Researcher: The target is the tRNA threonylcarbamoyladenosine biosynthesis protein TsaE from Cytophagales: MKTITCGDIEDLPKAAKEVVSFCRDLPVWIFQGEMGAGKTTLIKAIAKEFGVGDIVSSPSFSIVNEYHNDGGETFYHCDFYRIKEQDEVLEIGVDEYIYSGKYCWLEWAENIPDYLPEEFYLIRISVNENDGREMSIKKF

The starting minibinder is: NILKDMMEFAKTDLGKKYVDYINKKIDIAKNTTDPKKRARAIRLASFLALIFLFHFDFDQRQKAKRQ

This is the structural model for those sequences.
Amino acid sequence: MKTITCGDIEDLPKAAKEVVSFCRDLPVWIFQGEMGAGKTTLIKAIAKEFGVGDIVSSPSFSIVNEYHNDGGETFYHCDFYRIKEQDEVLEIGVDEYIYSGKYCWLEWAENIPDYLPEEFYLIRISVNENDGREMSIKKF
Amino acid sequence: NILKDMMEFAKTDLGKKYVDYINKKIDIAKNTTDPKKRARAIRLASFLALIFLFHFDFDQRQKAKRQ
């Protein structure tokens, strides 16, 4: 388990470098965080660290967004918030993303527990008592 | 007391969902003879339990803000 502390949400880009360095050995990263904690900002900073140019916010209508960097690497950003029954993800072929070997940044992956891989990282971002940010990383 | 508060959270739509998922994984772990399947079920139950605690903690802090 690793803990990263930011005194300010503006320091999230620096924290993103540490997250990438620690998590890069596994393709599947699950993000958890309360609204306003900076989860989207952290995911955007991570994508920028991988060289993804323009970051499209994850729209709630799409379950999976696909991104590319200049090096031709592919990245998936998945949001399972709207999944009510986990087998719904079979219709989008979730195994094509999660088991692709490409980096997958998952939000609300607890909604599809039966489809999670053998190993993954859980990355949590929360607001600490000084209005800074704390990230915790745990391998499963 | 914290146990009573957790039981009330477990009755909400969100809390019940995770309790149901956790119970399903525990049942798999108890009933399987395959050690790989058992290990996966325990790992997923651990993951879901941690997520449950995160949601419970957030719920408690929101209640404290309203008071």

Modeller: Every structure and every effect on binding here is a computed prediction, not a measurement.

Researcher: Would Tyr21Phe/Arg43Thr/Phe58Tyr make the binder worse or better?

Modeller: Better, by prediction, so this variant becomes the incumbent. Binder positions 21 and 58 still rest against target Pro113 and Glu34, respectively. Thr43 keeps the arginine's contact with target Phe140 but gives up its bonds to Glu118. The contacts don't explain the gain.

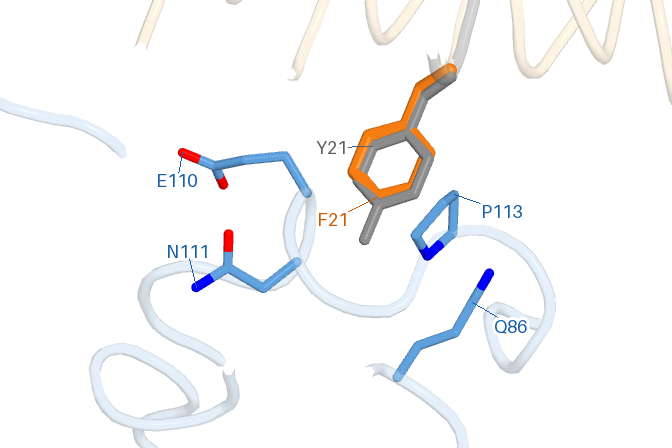
Tyr21Phe near target Glu110 and Pro113, with the old side chain gray, the new one orange and target residues blue. Here and below, any dashes link polar atoms that lie close in one sampled model; the text counts only contacts that most of the models share.

Researcher: Should I worry that Ser46Leu/Arg61Asp might hurt binding?

Modeller: Yes, binding is predicted to worsen. Leu46, like the serine, only grazes target Phe140. Asp61 loses the arginine's salt bridge to target Glu34, which an acid cannot make, and that may contribute.

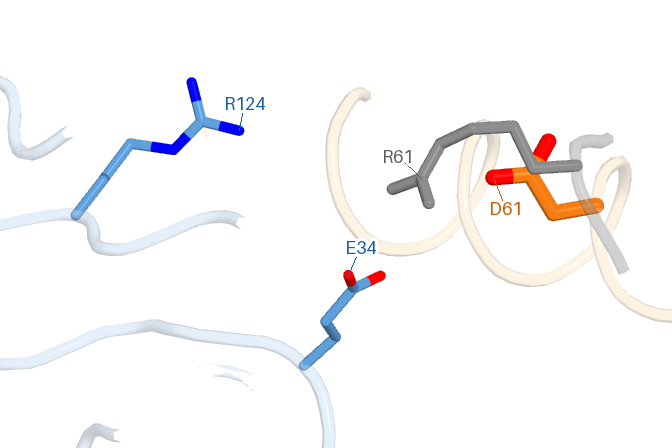
Arg61Asp beside target Glu34 and Arg124.

Researcher: Is the incumbent improved by Phe21Tyr/His55Gly/Tyr58Phe?

Modeller: It appears not; predicted binding is far worse. Gly55 has no side chain to lay against target Trp108, and glycine may loosen the helix. Phe58 leaves target Glu34 for a patch around Arg124, while Tyr21 stays on target Pro113.

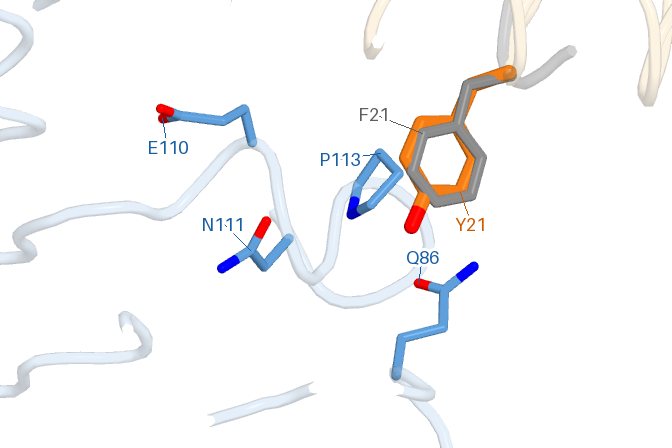
Phe21Tyr with target Gln86 and Pro113.

Researcher: Tell me whether Thr43Tyr/Phe47Trp affects binding.

Modeller: It seems to: modelled binding weakens greatly, and the binder cannot be placed reliably. Its Phe47 normally sits in a hydrophobic patch of target Ile30, Leu116, Phe120, Leu122 and Phe140, with binder Thr43 at the edge. Enlarging both may overcrowd it.

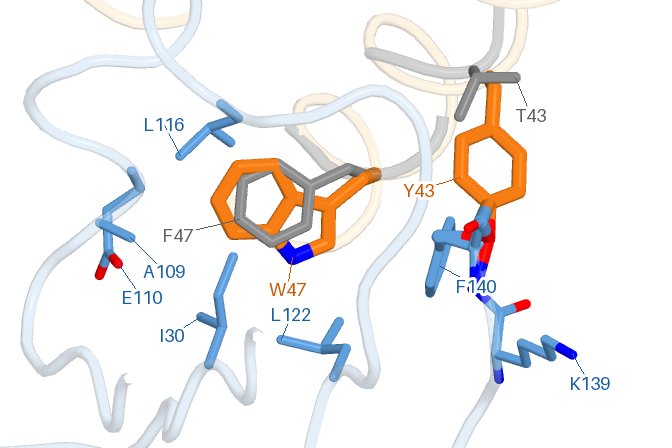
Thr43Tyr/Phe47Trp among target Ile30, Leu116, Leu122 and Phe140.

Researcher: Hypothetically, would Phe21Asn/Phe47Trp/His55Arg be worse or better?

Modeller: Worse, in the prediction. Trp47 occupies the hydrophobic patch but loses target Leu122, and the small, polar Asn21 gives up most of the packing on target Pro113. Arg55 adds a salt bridge to target Glu110, apparently too little to compensate.

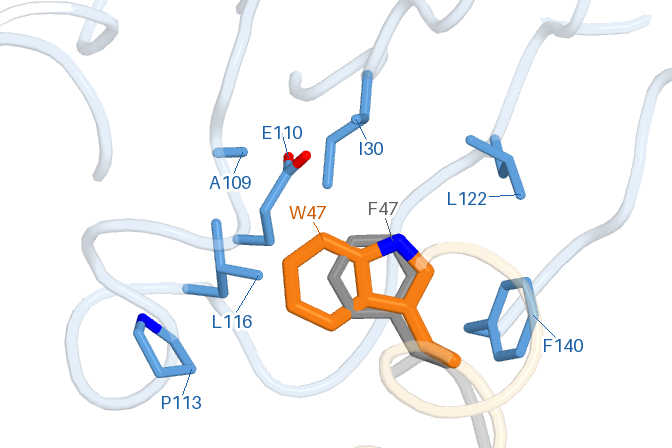
Phe47Trp with target Ile30, Pro113, Leu116 and Leu122.

Researcher: I'm worried Lys25Phe/Ser46Glu/Ile51Met might wreck binding. Should I be?

Modeller: No, it is expected to enhance binding, and becomes the incumbent. Phe25 trades a salt bridge with target Asp114 for packing on Pro113. Glu46 pairs with target Lys138 and lies against Phe140, while Met51 keeps the isoleucine's contacts with target Gln32, Glu110 and Leu122. The new charge pair and nonpolar packing may both help.

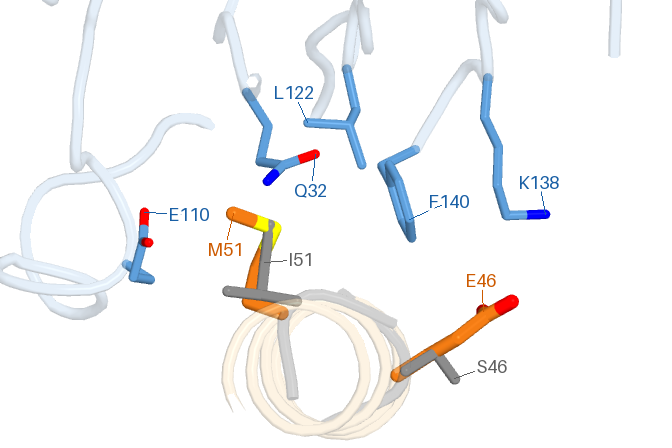
Ser46Glu/Ile51Met with target Gln32, Leu122, Lys138 and Phe140.

Researcher: Does Leu48Trp/His55Val/Arg61Lys improve on that?

Modeller: It appears not; predicted binding is about the same, so the incumbent stays. The larger Trp48 also reaches target Leu116, but Val55 loses target Trp108 and Glu110, and Lys61 drops the salt bridge to target Glu34. Gains and losses may cancel.

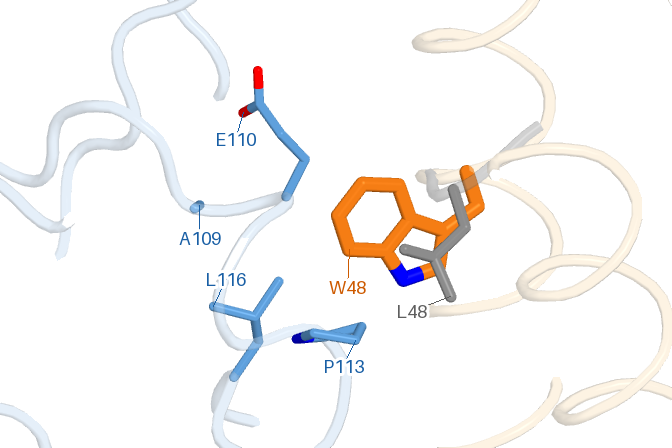
Leu48Trp beside target Glu110, Pro113 and Leu116.

Researcher: Tell me whether Tyr18Ala/Phe47Leu/Leu48Ile changes binding.

Modeller: It isn't predicted to, and the incumbent stands. Ala18 lets go of target Glu110 and Asn111, Leu47 covers less of the hydrophobic patch, and Ile48 loses target Pro113. Possibly offsetting this, binder Leu14 meets target Trp108, and binder Lys17 hydrogen-bonds to the backbone of target Ile83.

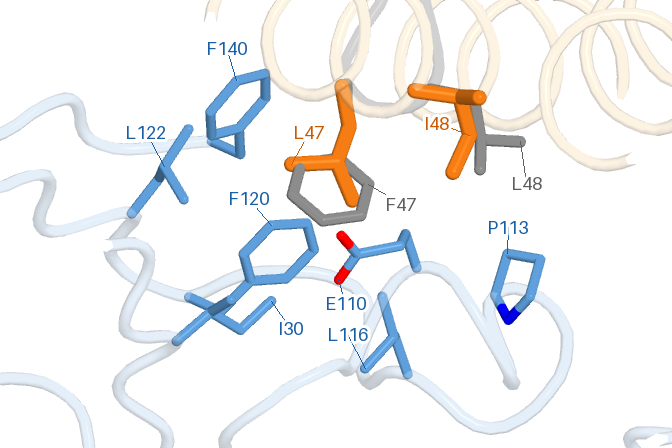
Phe47Leu/Leu48Ile among target Pro113, Phe120, Leu122 and Phe140.

Researcher: Would Lys24Thr/Arg40Asn make binding worse or better?

Modeller: Far worse, as computed, with no dependable binding arrangement. In the incumbent, Lys24 forms a salt bridge with target Asp114, and Arg40 hydrogen-bonds to the target's loop backbone at Asp114 and Leu116. Short, neutral replacements probably lack the reach and charge to hold that loop.

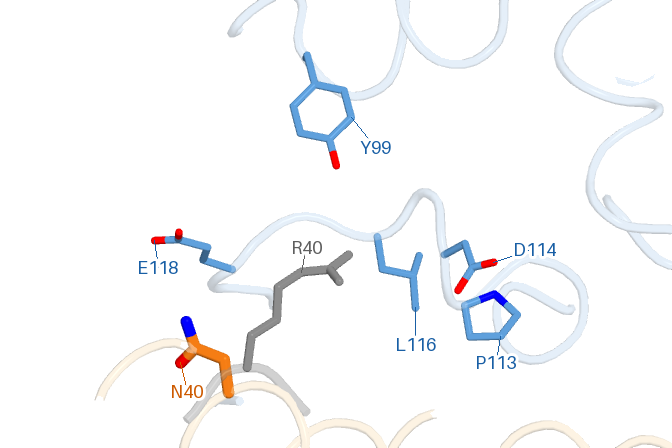
Arg40Asn laid onto the incumbent's pose, near target Asp114 and Leu116.

Researcher: Should I be concerned about Asp5Asn/Tyr18Ile?

Modeller: No, predicted binding improves, making this the incumbent. Binder position 5 has no stable target contact before or after. Ile18 loses the hydrogen bond to target Asn111 and only brushes Glu110. Meanwhile, binder Leu14 gains target Trp108, and binder Lys17 bonds to the target backbone at Ile83 and Lys84. Similar contacts accompany Ala18, so removing the bulky ring may let this helix settle against the target.

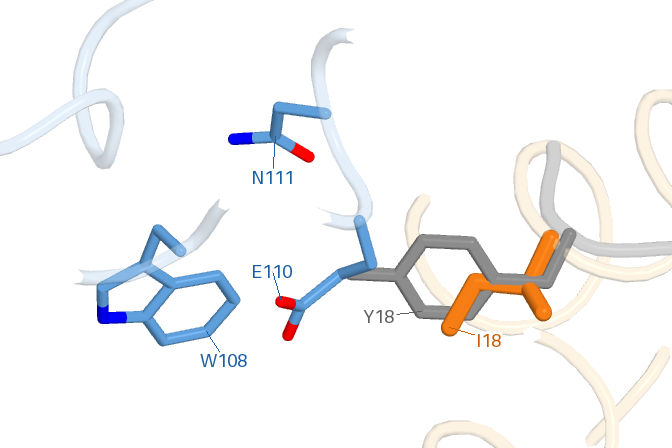
Tyr18Ile with target Trp108, Glu110 and Asn111.

Researcher: Is the binder improved by Phe21Tyr/Leu50Glu/His55Glu?

Modeller: It appears not; modelled binding worsens. Tyr21 keeps the same partners, and Glu50 gains salt bridges to target Arg124 and Lys138. But Glu55 leaves target Trp108 and, though bonded to Gln32, sits near the target's acidic Glu110. Repulsion and lost packing may outweigh the new bridges.

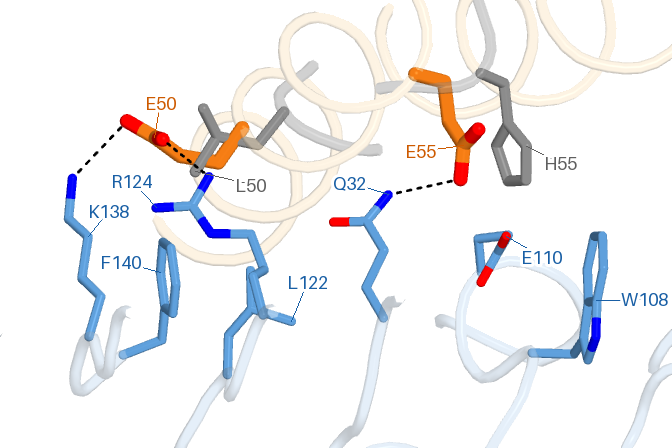
Leu50Glu/His55Glu with target Trp108, Glu110, Arg124 and Lys138.

Researcher: Does Lys24His/Phe47Asp/Leu50Val affect binding?

Modeller: It seems to: predicted binding falls sharply, and no trustworthy complex emerges. Asp47 would bury a charge in the hydrophobic patch, which is probably costly. His24 is also a poorer partner for target Asp114, and Val50 offers less surface to target Lys138 and Phe140.

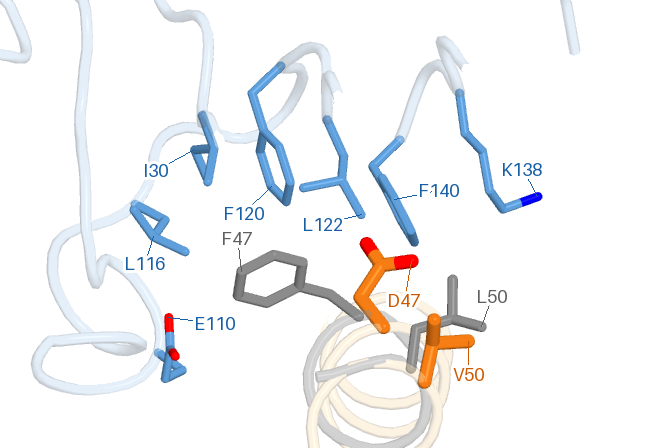
Phe47Asp/Leu50Val laid onto the incumbent's pose, among target Ile30, Phe120, Lys138 and Phe140.

Researcher: Would Lys36Glu/Arg40Tyr leave the binder worse or better?

Modeller: Far worse, by prediction, with its placement uncertain. Binder Lys36 has no lasting target contact, so suspicion falls on losing Arg40. Tyrosine cannot reproduce its hydrogen bonds to the target backbone at Asp114, Leu116 and Pro117, though the charge reversal at 36 could also matter.

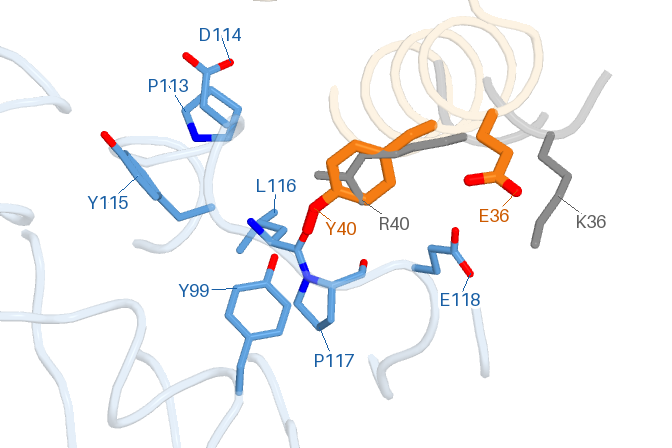
Lys36Glu/Arg40Tyr with target Asp114, Leu116 and Pro117.

Researcher: I'm worried Phe25Arg/Phe47Tyr/Leu50Tyr might harm binding. Should I be?

Modeller: Yes, binding is predicted to weaken. The packing partners remain, Arg25 adds a salt bridge to target Asp114, and Tyr47 bonds to the backbone of target Glu110. The contacts don't account for the loss, although burying a hydroxyl may cost more than its bond repays.

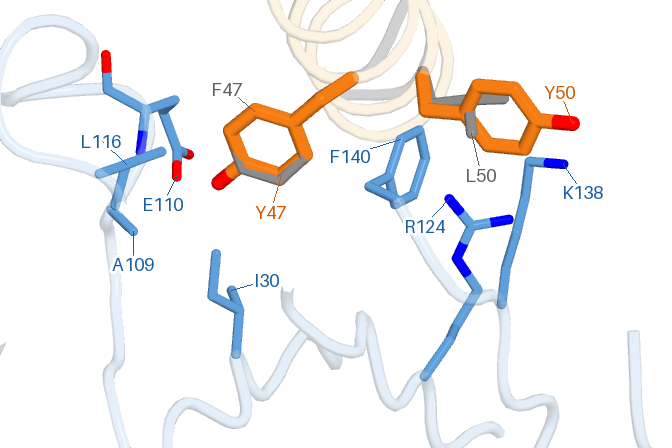
Phe47Tyr/Leu50Tyr with target Glu110, Leu116, Lys138 and Phe140.

Researcher: Is Arg40Tyr/Phe47Leu an improvement?

Modeller: It appears not; computed binding is far worse, and the binder sits differently. Tyr40 swaps the arginine's backbone bonds for packing on target Leu116, Phe120 and Phe140, while Leu47 moves from that patch to target Arg124. Leu47 is tolerated in an earlier variant retaining Arg40, which suggests the arginine helps set the orientation.

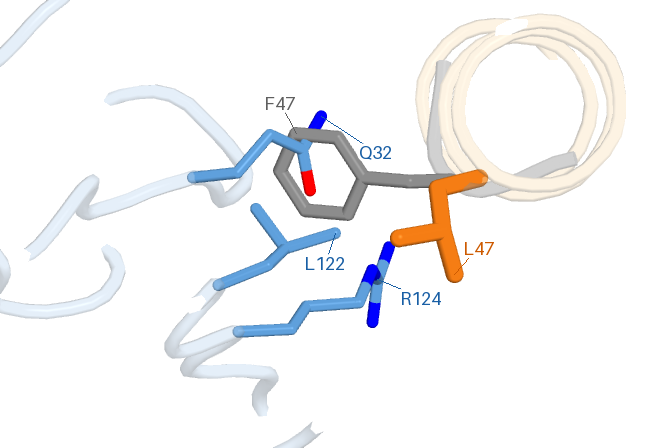
Phe47Leu with the old binder laid onto the new pose, near target Gln32, Leu122 and Arg124.

Researcher: Tell me whether Phe21Leu/Met51Tyr affects binding.

Modeller: It seems to: predicted binding weakens greatly. Leu21 keeps target Pro113 but loses Gln86. Tyr51 exchanges target Leu122 for Ile30 and hydrogen-bonds to Glu110. Binder Leu14 and Lys17 lose their holds, so the rigid ring at 51, the smaller residue at 21, or both may shift their helix.

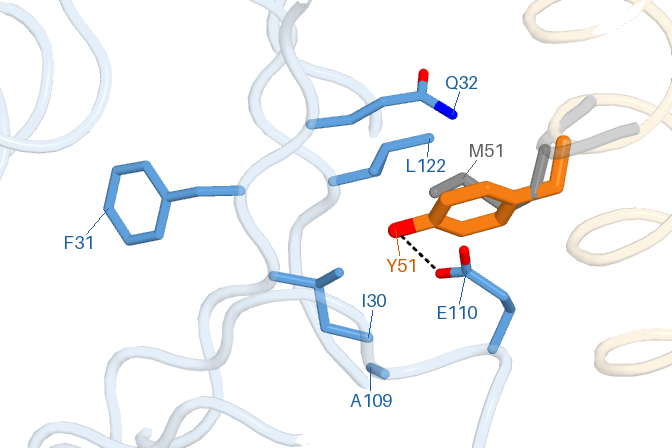
Met51Tyr among target Ile30, Gln32, Glu110 and Leu122.

Researcher: Which design comes out best?

Modeller: The one carrying Asp5Asn/Tyr18Ile/Tyr21Phe/Lys25Phe/Arg43Thr/Ser46Glu/Ile51Met/Phe58Tyr, confidently modelled and predicted to bind far better than the start: NILKNMMEFAKTDLGKKIVDFINKFIDIAKNTTDPKKRARAITLAEFLALMFLFHFDYDQRQKAKRQ

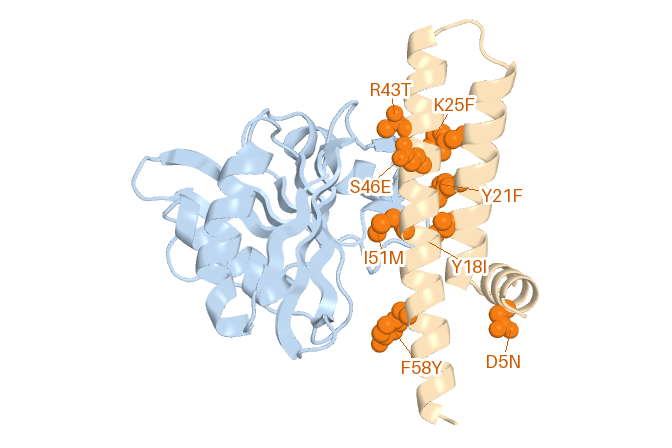
The final complex, with the target pale blue, the binder pale orange and side chains that differ from the start as orange spheres.

Researcher: What does this target want from a binder?

Modeller: The mutations come in groups, so individual roles are inferred. The predictions favor binder Phe47 in the hydrophobic patch, flanked by nonpolar Leu44, Leu48, Leu50 and Met51, with Arg40 donating hydrogen bonds to the target's loop backbone.

Around that core, they favor binder Phe21 and Phe25 on target Pro113, and binder His55 against target Trp108 and Glu110. A residue smaller than tyrosine at binder position 18 seems to let Leu14 and Lys17 engage. At the rim, binder Lys24, Glu46 and Arg61 complement target Asp114, Lys138 and Glu34, respectively.

The predictions disfavor variants that replace binder Arg40, put aspartate, tyrosine or tryptophan at 47, shrink 21, put tyrosine at 51, or place glycine or glutamate at 55. An extra salt bridge does not by itself ensure better predicted binding.